# Nanobody replacements against 6-carboxy-5,6,7,8-tetrahydropterin synthase

The target is 6-carboxy-5,6,7,8-tetrahydropterin synthase from Escherichia coli O157:H7.

Target sequence: MMSTTLFKDFTFEAAHRLPHVPEGHKCGRLHGHSFMVRLEITGEVDPHTGWIIDFAELKAAFKPTYERLDHHYLNDIPGLENPTSEVLAKWIWDQVKPVVPLLSAVMVKETCTAGCIYRGE

Starting nanobody, numbered sequentially along its chain: DVQLVESGGGLVQPGGSLRLSCAASGFKFRPILMSWFRQAPGKEREFIGAILLIWDSTYYADSEKGRFTISRDNSKNTLYLQMNSLRPEDTAVYYCAADTPRDEGSDDLKEYWGQGTLVTVSS

Predicted starting complex, target first:
Amino acid sequence: MMSTTLFKDFTFEAAHRLPHVPEGHKCGRLHGHSFMVRLEITGEVDPHTGWIIDFAELKAAFKPTYERLDHHYLNDIPGLENPTSEVLAKWIWDQVKPVVPLLSAVMVKETCTAGCIYRGE
Amino acid sequence: DVQLVESGGGLVQPGGSLRLSCAASGFKFRPILMSWFRQAPGKEREFIGAILLIWDSTYYADSEKGRFTISRDNSKNTLYLQMNSLRPEDTAVYYCAADTPRDEGSDDLKEYWGQGTLVTVSS
Repeated sequence: MMSTTLFKDFTFEAAHRLPHVPEGHKCGRLHGHSFMVRLEITGEVDPHTGWIIDFAELKAAFKPTYERLDHHYLNDIPGLENPTSEVLAKWIWDQVKPVVPLLSAVMVKETCTAGCIYRGE
Repeated sequence: DVQLVESGGGLVQPGGSLRLSCAASGFKFRPILMSWFRQAPGKEREFIGAILLIWDSTYYADSEKGRFTISRDNSKNTLYLQMNSLRPEDTAVYYCAADTPRDEGSDDLKEYWGQGTLVTVSS
């Protein structure tokens, strides 16, 4: 049947390091930056309201996970000891999917032009 | 007037069980997310879990999976935390929190907190 995808973007600030990159690589040192996370929800549009879910619901659903990431050192979070964009996207999916059954993708970007999309496979 | 009132705390022996309640009232807008937190003496407040009311879906902190269960009754005005297999390190003040839209149609959320209920796990 027809499906529609809704998204909402979040930005958090965190420090991390990538412990397994080649020696001398700048990402192997502790550094901080902004991360963009996109949550995608796919489902049927409610014929009465005209939407799938209120954006306030999406924001509320992400709040516990957001607060674990924002202004933290990611490497100290269980499961994020090697916090590449790919690892982070899957980790966020694992936290959010139980709360948001219609979650269809998590995107993580560390730059404006590149990122990782995880779709729960 | 918005109120969140926790109850059900008390003294329990290690290995025991306890059910906490959080009675919610006075909200202008229906809560979207309701959560349990705890704070042990000398420690930072710790997230336990939350329920998203639109789907009654739950999210738990990794450390608490399997021992604690969040639920609510059919009236949807009371949140519960069922705690099993309690240990001395579970001793803390337990808090209920709720998030509601600040204004109609807004994704800006206002957070409300209860006063807490003390749970002591000790022989």

All structures and binding changes described here are computational predictions rather than experimental observations.

## Trp55Arg and Tyr59Trp

What happens when the starting nanobody, the first reference, takes Trp55Arg and Tyr59Trp in CDR2?

The variant is far inferior by the score and has no reliable predicted placement. In the reference, Trp55 lies against the target's nonpolar Ile53, Val100, Pro101 and Leu102, while binder Tyr59 hydrogen-bonds to target Arg68 and Gln95. Adding charge at the greasy patch or losing the tyrosine hydroxyl could each be responsible.

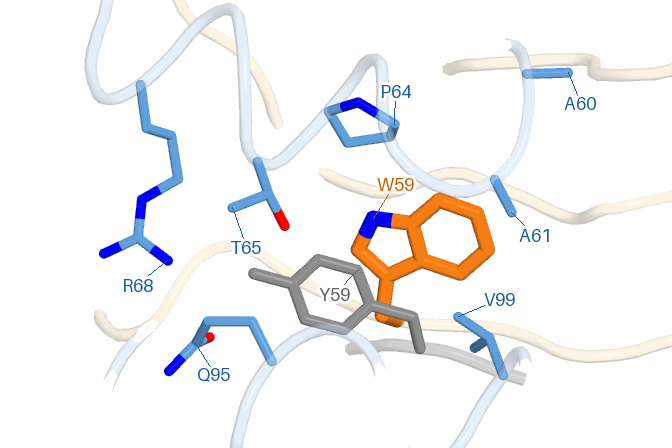
Tyr59Trp near target Pro64, Arg68, Gln95 and Val99, with the old side chain gray, the new one orange and target residues blue. The close-ups each come from a single predicted structure, whose polar contacts are dashed; the discussion ignores those that don't recur across predictions.

## Lys110Glu

Does reversing a CDR3 charge with Lys110Glu matter?

The score is essentially unchanged, and the reference stays. Neither side chain touches the target consistently, which may explain the indifference, although nearby binder residues lose contact with target Phe55 and Lys59.

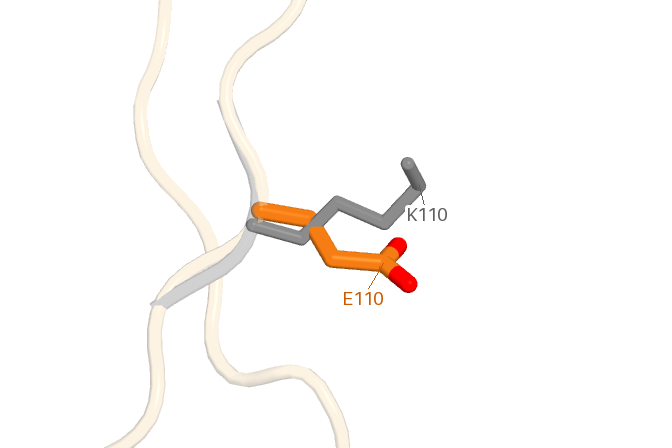
Lys110Glu, with no target residue near enough to draw.

## Leu52Val

What follows from shortening a CDR2 side chain with Leu52Val?

This replacement is expected to hurt and is not kept. Binder Leu52 rests against target Ala61 and Val99. With valine, the nanobody is modelled in a different position, where the new side chain only grazes target Ala15, His71, His72 and Tyr73. The shorter reach may destabilize the original arrangement in this background.

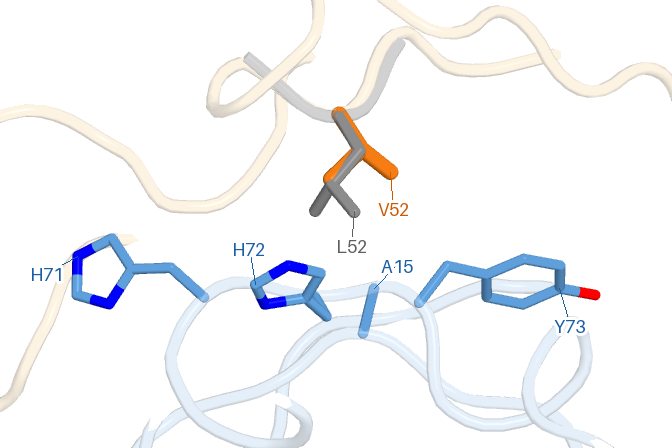
Leu52Val near target Ala15, His71, His72 and Tyr73, with the old binder superimposed on the new pose.

## Leu52Ile

How does Leu52Ile, which preserves size, compare with the reference?

It is far inferior by the score, and no convincing complex emerges. Isoleucine, like valine, branches next to the backbone, so shape may matter as well as greasiness beside target Ala61 and Val99.

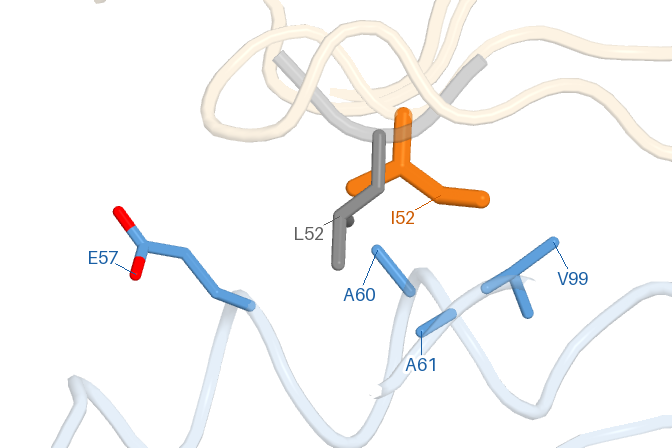
Leu52Ile near target Glu57, Ala60, Ala61 and Val99.

## Asp107Trp

What does the aromatic replacement Asp107Trp do in CDR3?

It is expected to hurt, so the reference stands. Binder Asp107 forms a salt bridge with target Lys8, touches Phe55 and Ala56, and hydrogen-bonds through its backbone to Lys59. Tryptophan instead lies against target Trp51, Asp54 and Phe55, packing that apparently fails to repay the lost polar interactions.

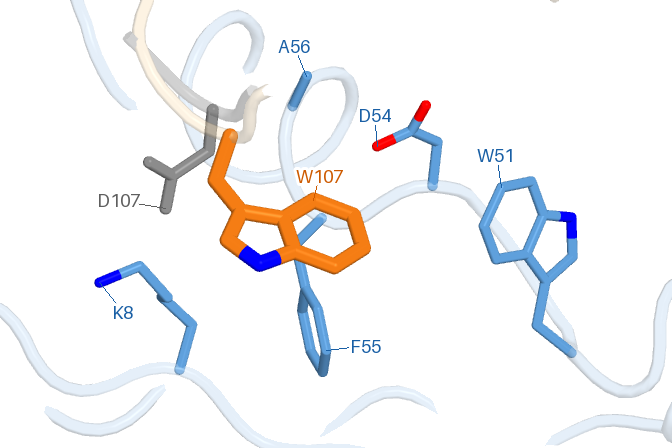
Asp107Trp near target Lys8, Trp51, Asp54 and Phe55.

## Ile54Lys

How does adding a positive charge to CDR2 through Ile54Lys fare?

The variant is level with the reference by the score and is not adopted. Isoleucine already touches target Glu57, and lysine adds a salt bridge to it. However, binder Trp55 loses contact with target Val100 and Pro101, and binder Ser57 loses its hydrogen bond to target Val99. Gains and losses plausibly cancel.

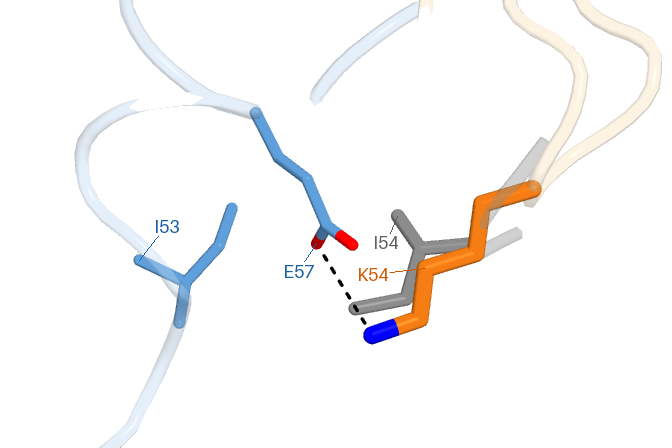
Ile54Lys near target Ile53 and Glu57.

## Ile54Arg

What if the charge comes from Ile54Arg?

This variant is superior by the score and becomes the reference. Arginine also pairs with target Glu57, but additionally leans on target Ile53, and the neighboring contacts that lysine loses are spared. Those differences may explain its advantage, despite lost hydrogen bonds to target Arg68 and Lys59.

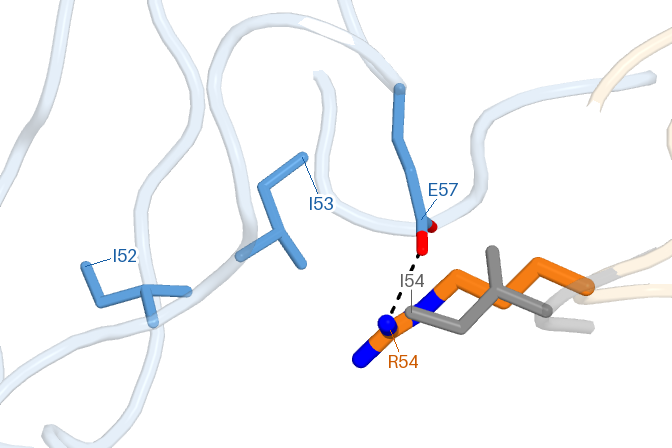
Ile54Arg near target Ile52, Ile53 and Glu57.

## Leu52Val and Trp55Phe

With binder Arg54 in place, what do Leu52Val and Trp55Phe do together?

The pair is expected to help, and both enter the reference. Valine retains target Ala61 but gives up Ala60 and Val99, while phenylalanine covers target Ile53, Val100 and Pro101 as tryptophan does. Binder Arg54 gains a hydrogen bond to the backbone of target Ile52, and binder Leu33 picks up target Ala60.

Since Leu52Val alone is unfavorable in the starting design, its effect seems to depend on its neighbors. Neither replacement can be credited separately.

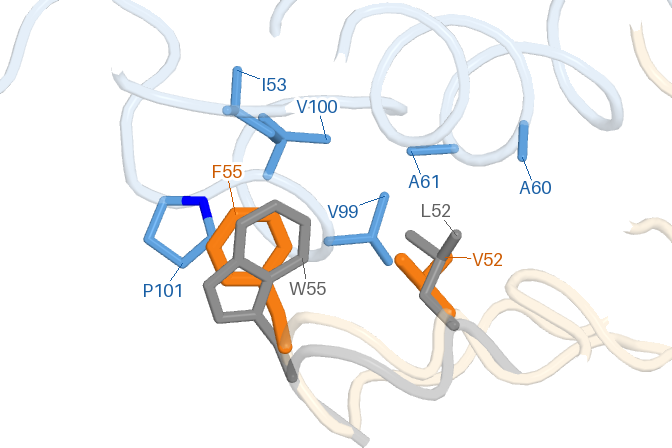
Trp55Phe and Leu52Val near target Ile53, Ala61, Val99, Val100 and Pro101.

## Asp99Gln, Asp107Tyr and Glu111Trp

How does CDR3 respond to Asp99Gln, Asp107Tyr and Glu111Trp at once?

The combination is expected to hurt greatly, leaving no dependable binding geometry. It removes the carboxylates that link binder Asp99 and Glu111 to target Lys63, and binder Asp107 to target Lys8. Lost charge pairing is a likely cause, though added bulk may contribute.

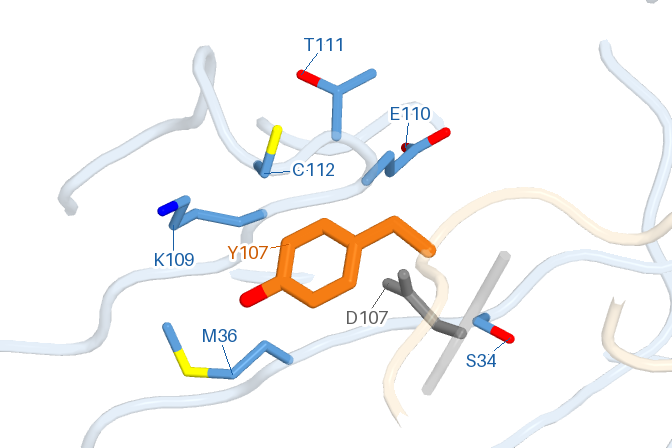
Asp107Tyr near target Ser34, Met36 and Lys109 through Cys112, with the old binder superimposed on the new pose.

## Glu111Gln

What is the effect of neutralizing one of those acids with Glu111Gln?

It is expected to make little difference, and the reference stays. The salt bridge to target Lys63 fades to a glancing contact. Binder Asp99 still pairs with that lysine, which may make a second acid dispensable.

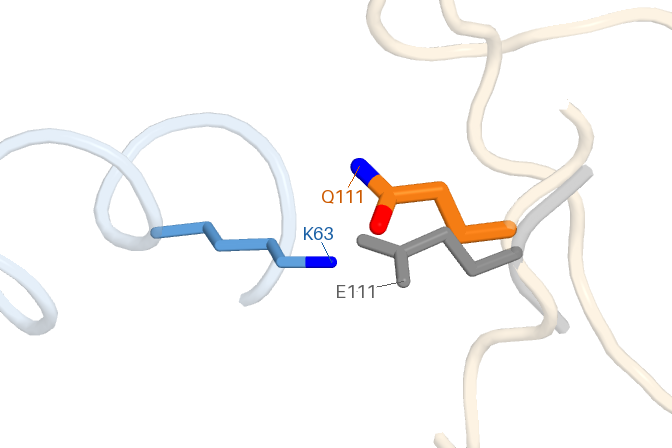
Glu111Gln beside target Lys63.

## Ser57Thr, Glu104Asp and Lys110Glu

What comes of combining Ser57Thr in CDR2 with Glu104Asp and Lys110Glu in CDR3?

The variant is slightly superior by the score, and all three carry forward. Like serine, threonine touches target Val99 and hydrogen-bonds to its backbone. Binder positions 104 and 110 have no lasting target contact before or after. The contacts do not explain the small gain or single out its source.

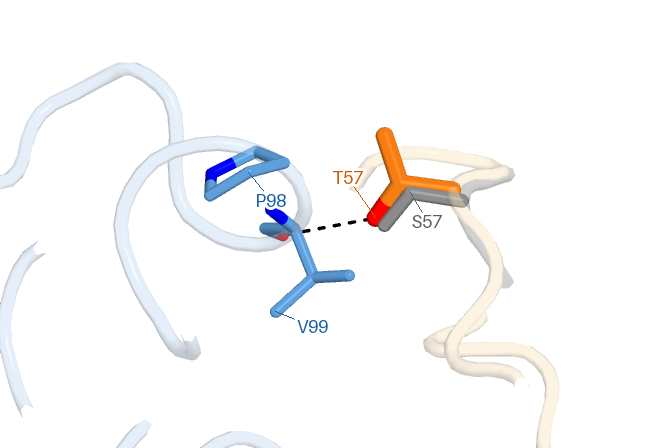
Ser57Thr beside target Pro98 and Val99.

## Phe55Tyr

What does adding a hydroxyl through Phe55Tyr do to the binder?

It is expected to hurt slightly, so phenylalanine stays. The ring still meets target Ile53, Val100 and Pro101 but loses Leu102, and binder Arg54 no longer packs against target Glu57. A polar hydroxyl may suit this nonpolar patch less well.

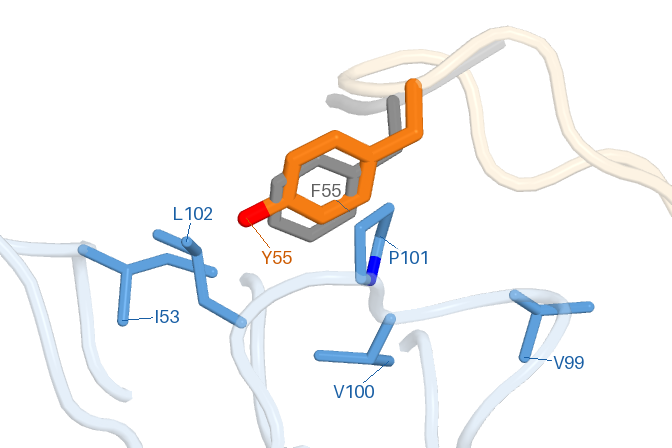
Phe55Tyr near target Ile53, Val100, Pro101 and Leu102.

## Ile32Asp

How does the CDR1 replacement Ile32Asp fare?

It is far inferior by the score, and the nanobody's placement becomes uncertain. Binder Ile32 sits on a target helix at Ala56, Glu57 and Ala60. Aspartate would offer the alanines less nonpolar surface and probably repel the glutamate.

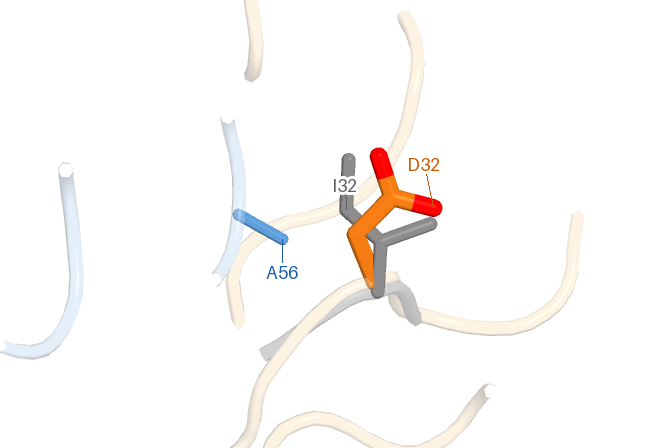
Ile32Asp near target Ala56, with the old binder superimposed on the new pose.

## Thr57Tyr

What happens when Thr57Tyr brings another ring into CDR2?

The replacement is expected to hurt badly, with no trustworthy pose predicted. Binder Thr57 lies close enough to hydrogen-bond with the backbone of target Val99. Tyrosine holds its hydroxyl much farther out and probably cannot fit where serine and threonine do.

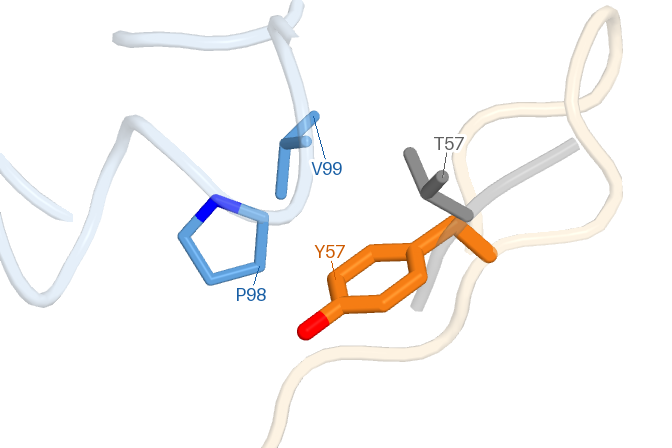
Thr57Tyr beside target Pro98 and Val99.

## Ile32Leu

Does moving a side-chain branch with Ile32Leu change anything?

The variant is slightly superior by the score and becomes the reference. Leucine meets the same target residues as isoleucine: Ala56, Glu57 and Ala60. It may fit the helix a little more comfortably, but the contacts reveal no difference.

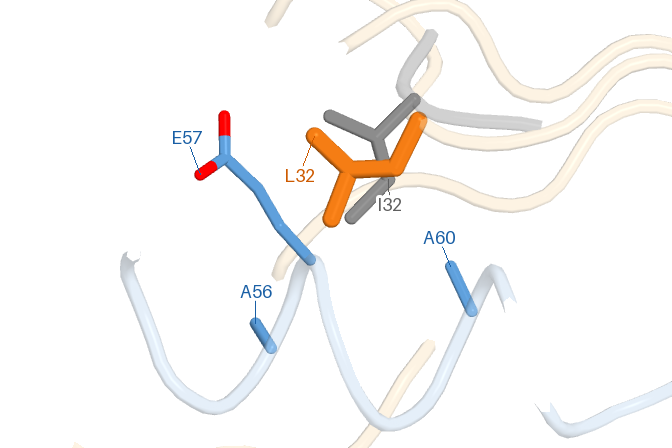
Ile32Leu near target Ala56, Glu57 and Ala60.

## Leu53Pro

What results from constraining the CDR2 backbone with Leu53Pro?

The variant is comparable by the score and is not retained. Neither residue holds a stable target contact. A salt bridge between binder Asp62 and target Arg68 disappears at little apparent cost.

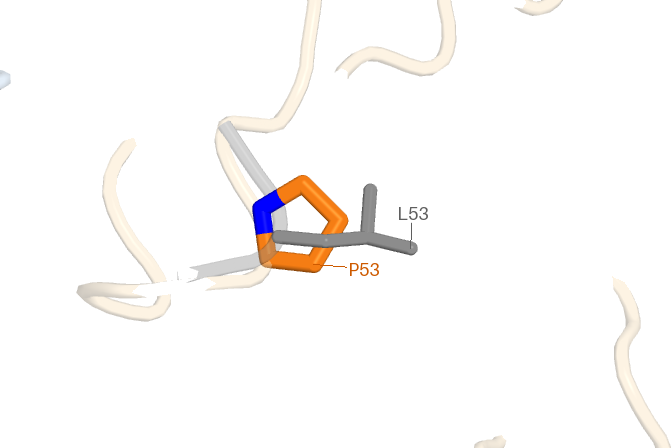
Leu53Pro, with no target residue near enough to draw.

## The resulting nanobody

The best design overall carries Ile32Leu, Leu52Val, Ile54Arg, Trp55Phe, Ser57Thr, Glu104Asp and Lys110Glu. It is far superior to the start by the score, and its interface is predicted with confidence.

Final sequence: DVQLVESGGGLVQPGGSLRLSCAASGFKFRPLLMSWFRQAPGKEREFIGAIVLRFDTTYYADSEKGRFTISRDNSKNTLYLQMNSLRPEDTAVYYCAADTPRDDGSDDLEEYWGQGTLVTVSS

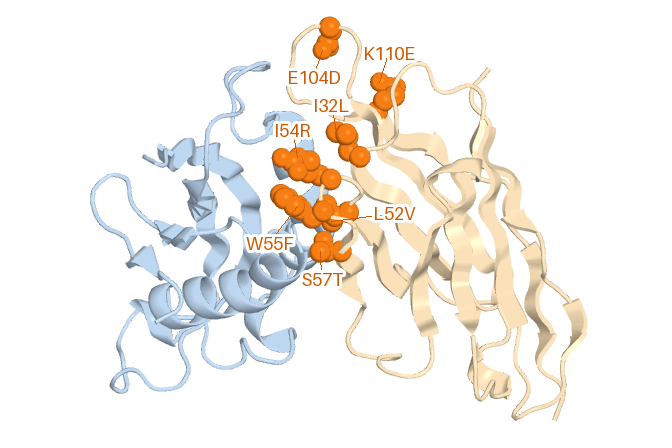
The whole final complex, with the target pale blue, the binder pale orange and side chains that differ from the start as orange spheres.

## What this target wants from a binder

The predictions favor a closely fitted CDR2. Binder position 55 suits a nonpolar ring against target Ile53 and Val100 through Leu102. Position 54 favors arginine, which both packs on the target and pairs with its Glu57, and position 57 a small hydroxyl-bearing residue for the backbone of target Val99. Position 52 suits an aliphatic side chain matched to its neighbors, with valine favored only in the design that also has Arg54 and Phe55.

Along the target's helices, the modelled interface uses binder Leu32, Leu33, Phe47 and Leu109 for nonpolar packing, and Tyr59 for hydrogen bonds to target Arg68 and Gln95. Acids in CDR3 meet the target's lysines: binder Asp99, Asp107 and Asp108 pair with Lys63, Lys8 and Lys59 respectively, while the charge on binder Glu111 appears optional.

The predictions disfavor aspartate at binder position 32, bulky rings at 57 or 107, and isoleucine at 52 in the starting background. They also weigh against combining Trp55Arg with Tyr59Trp, or removing the acids at 99, 107 and 111 together.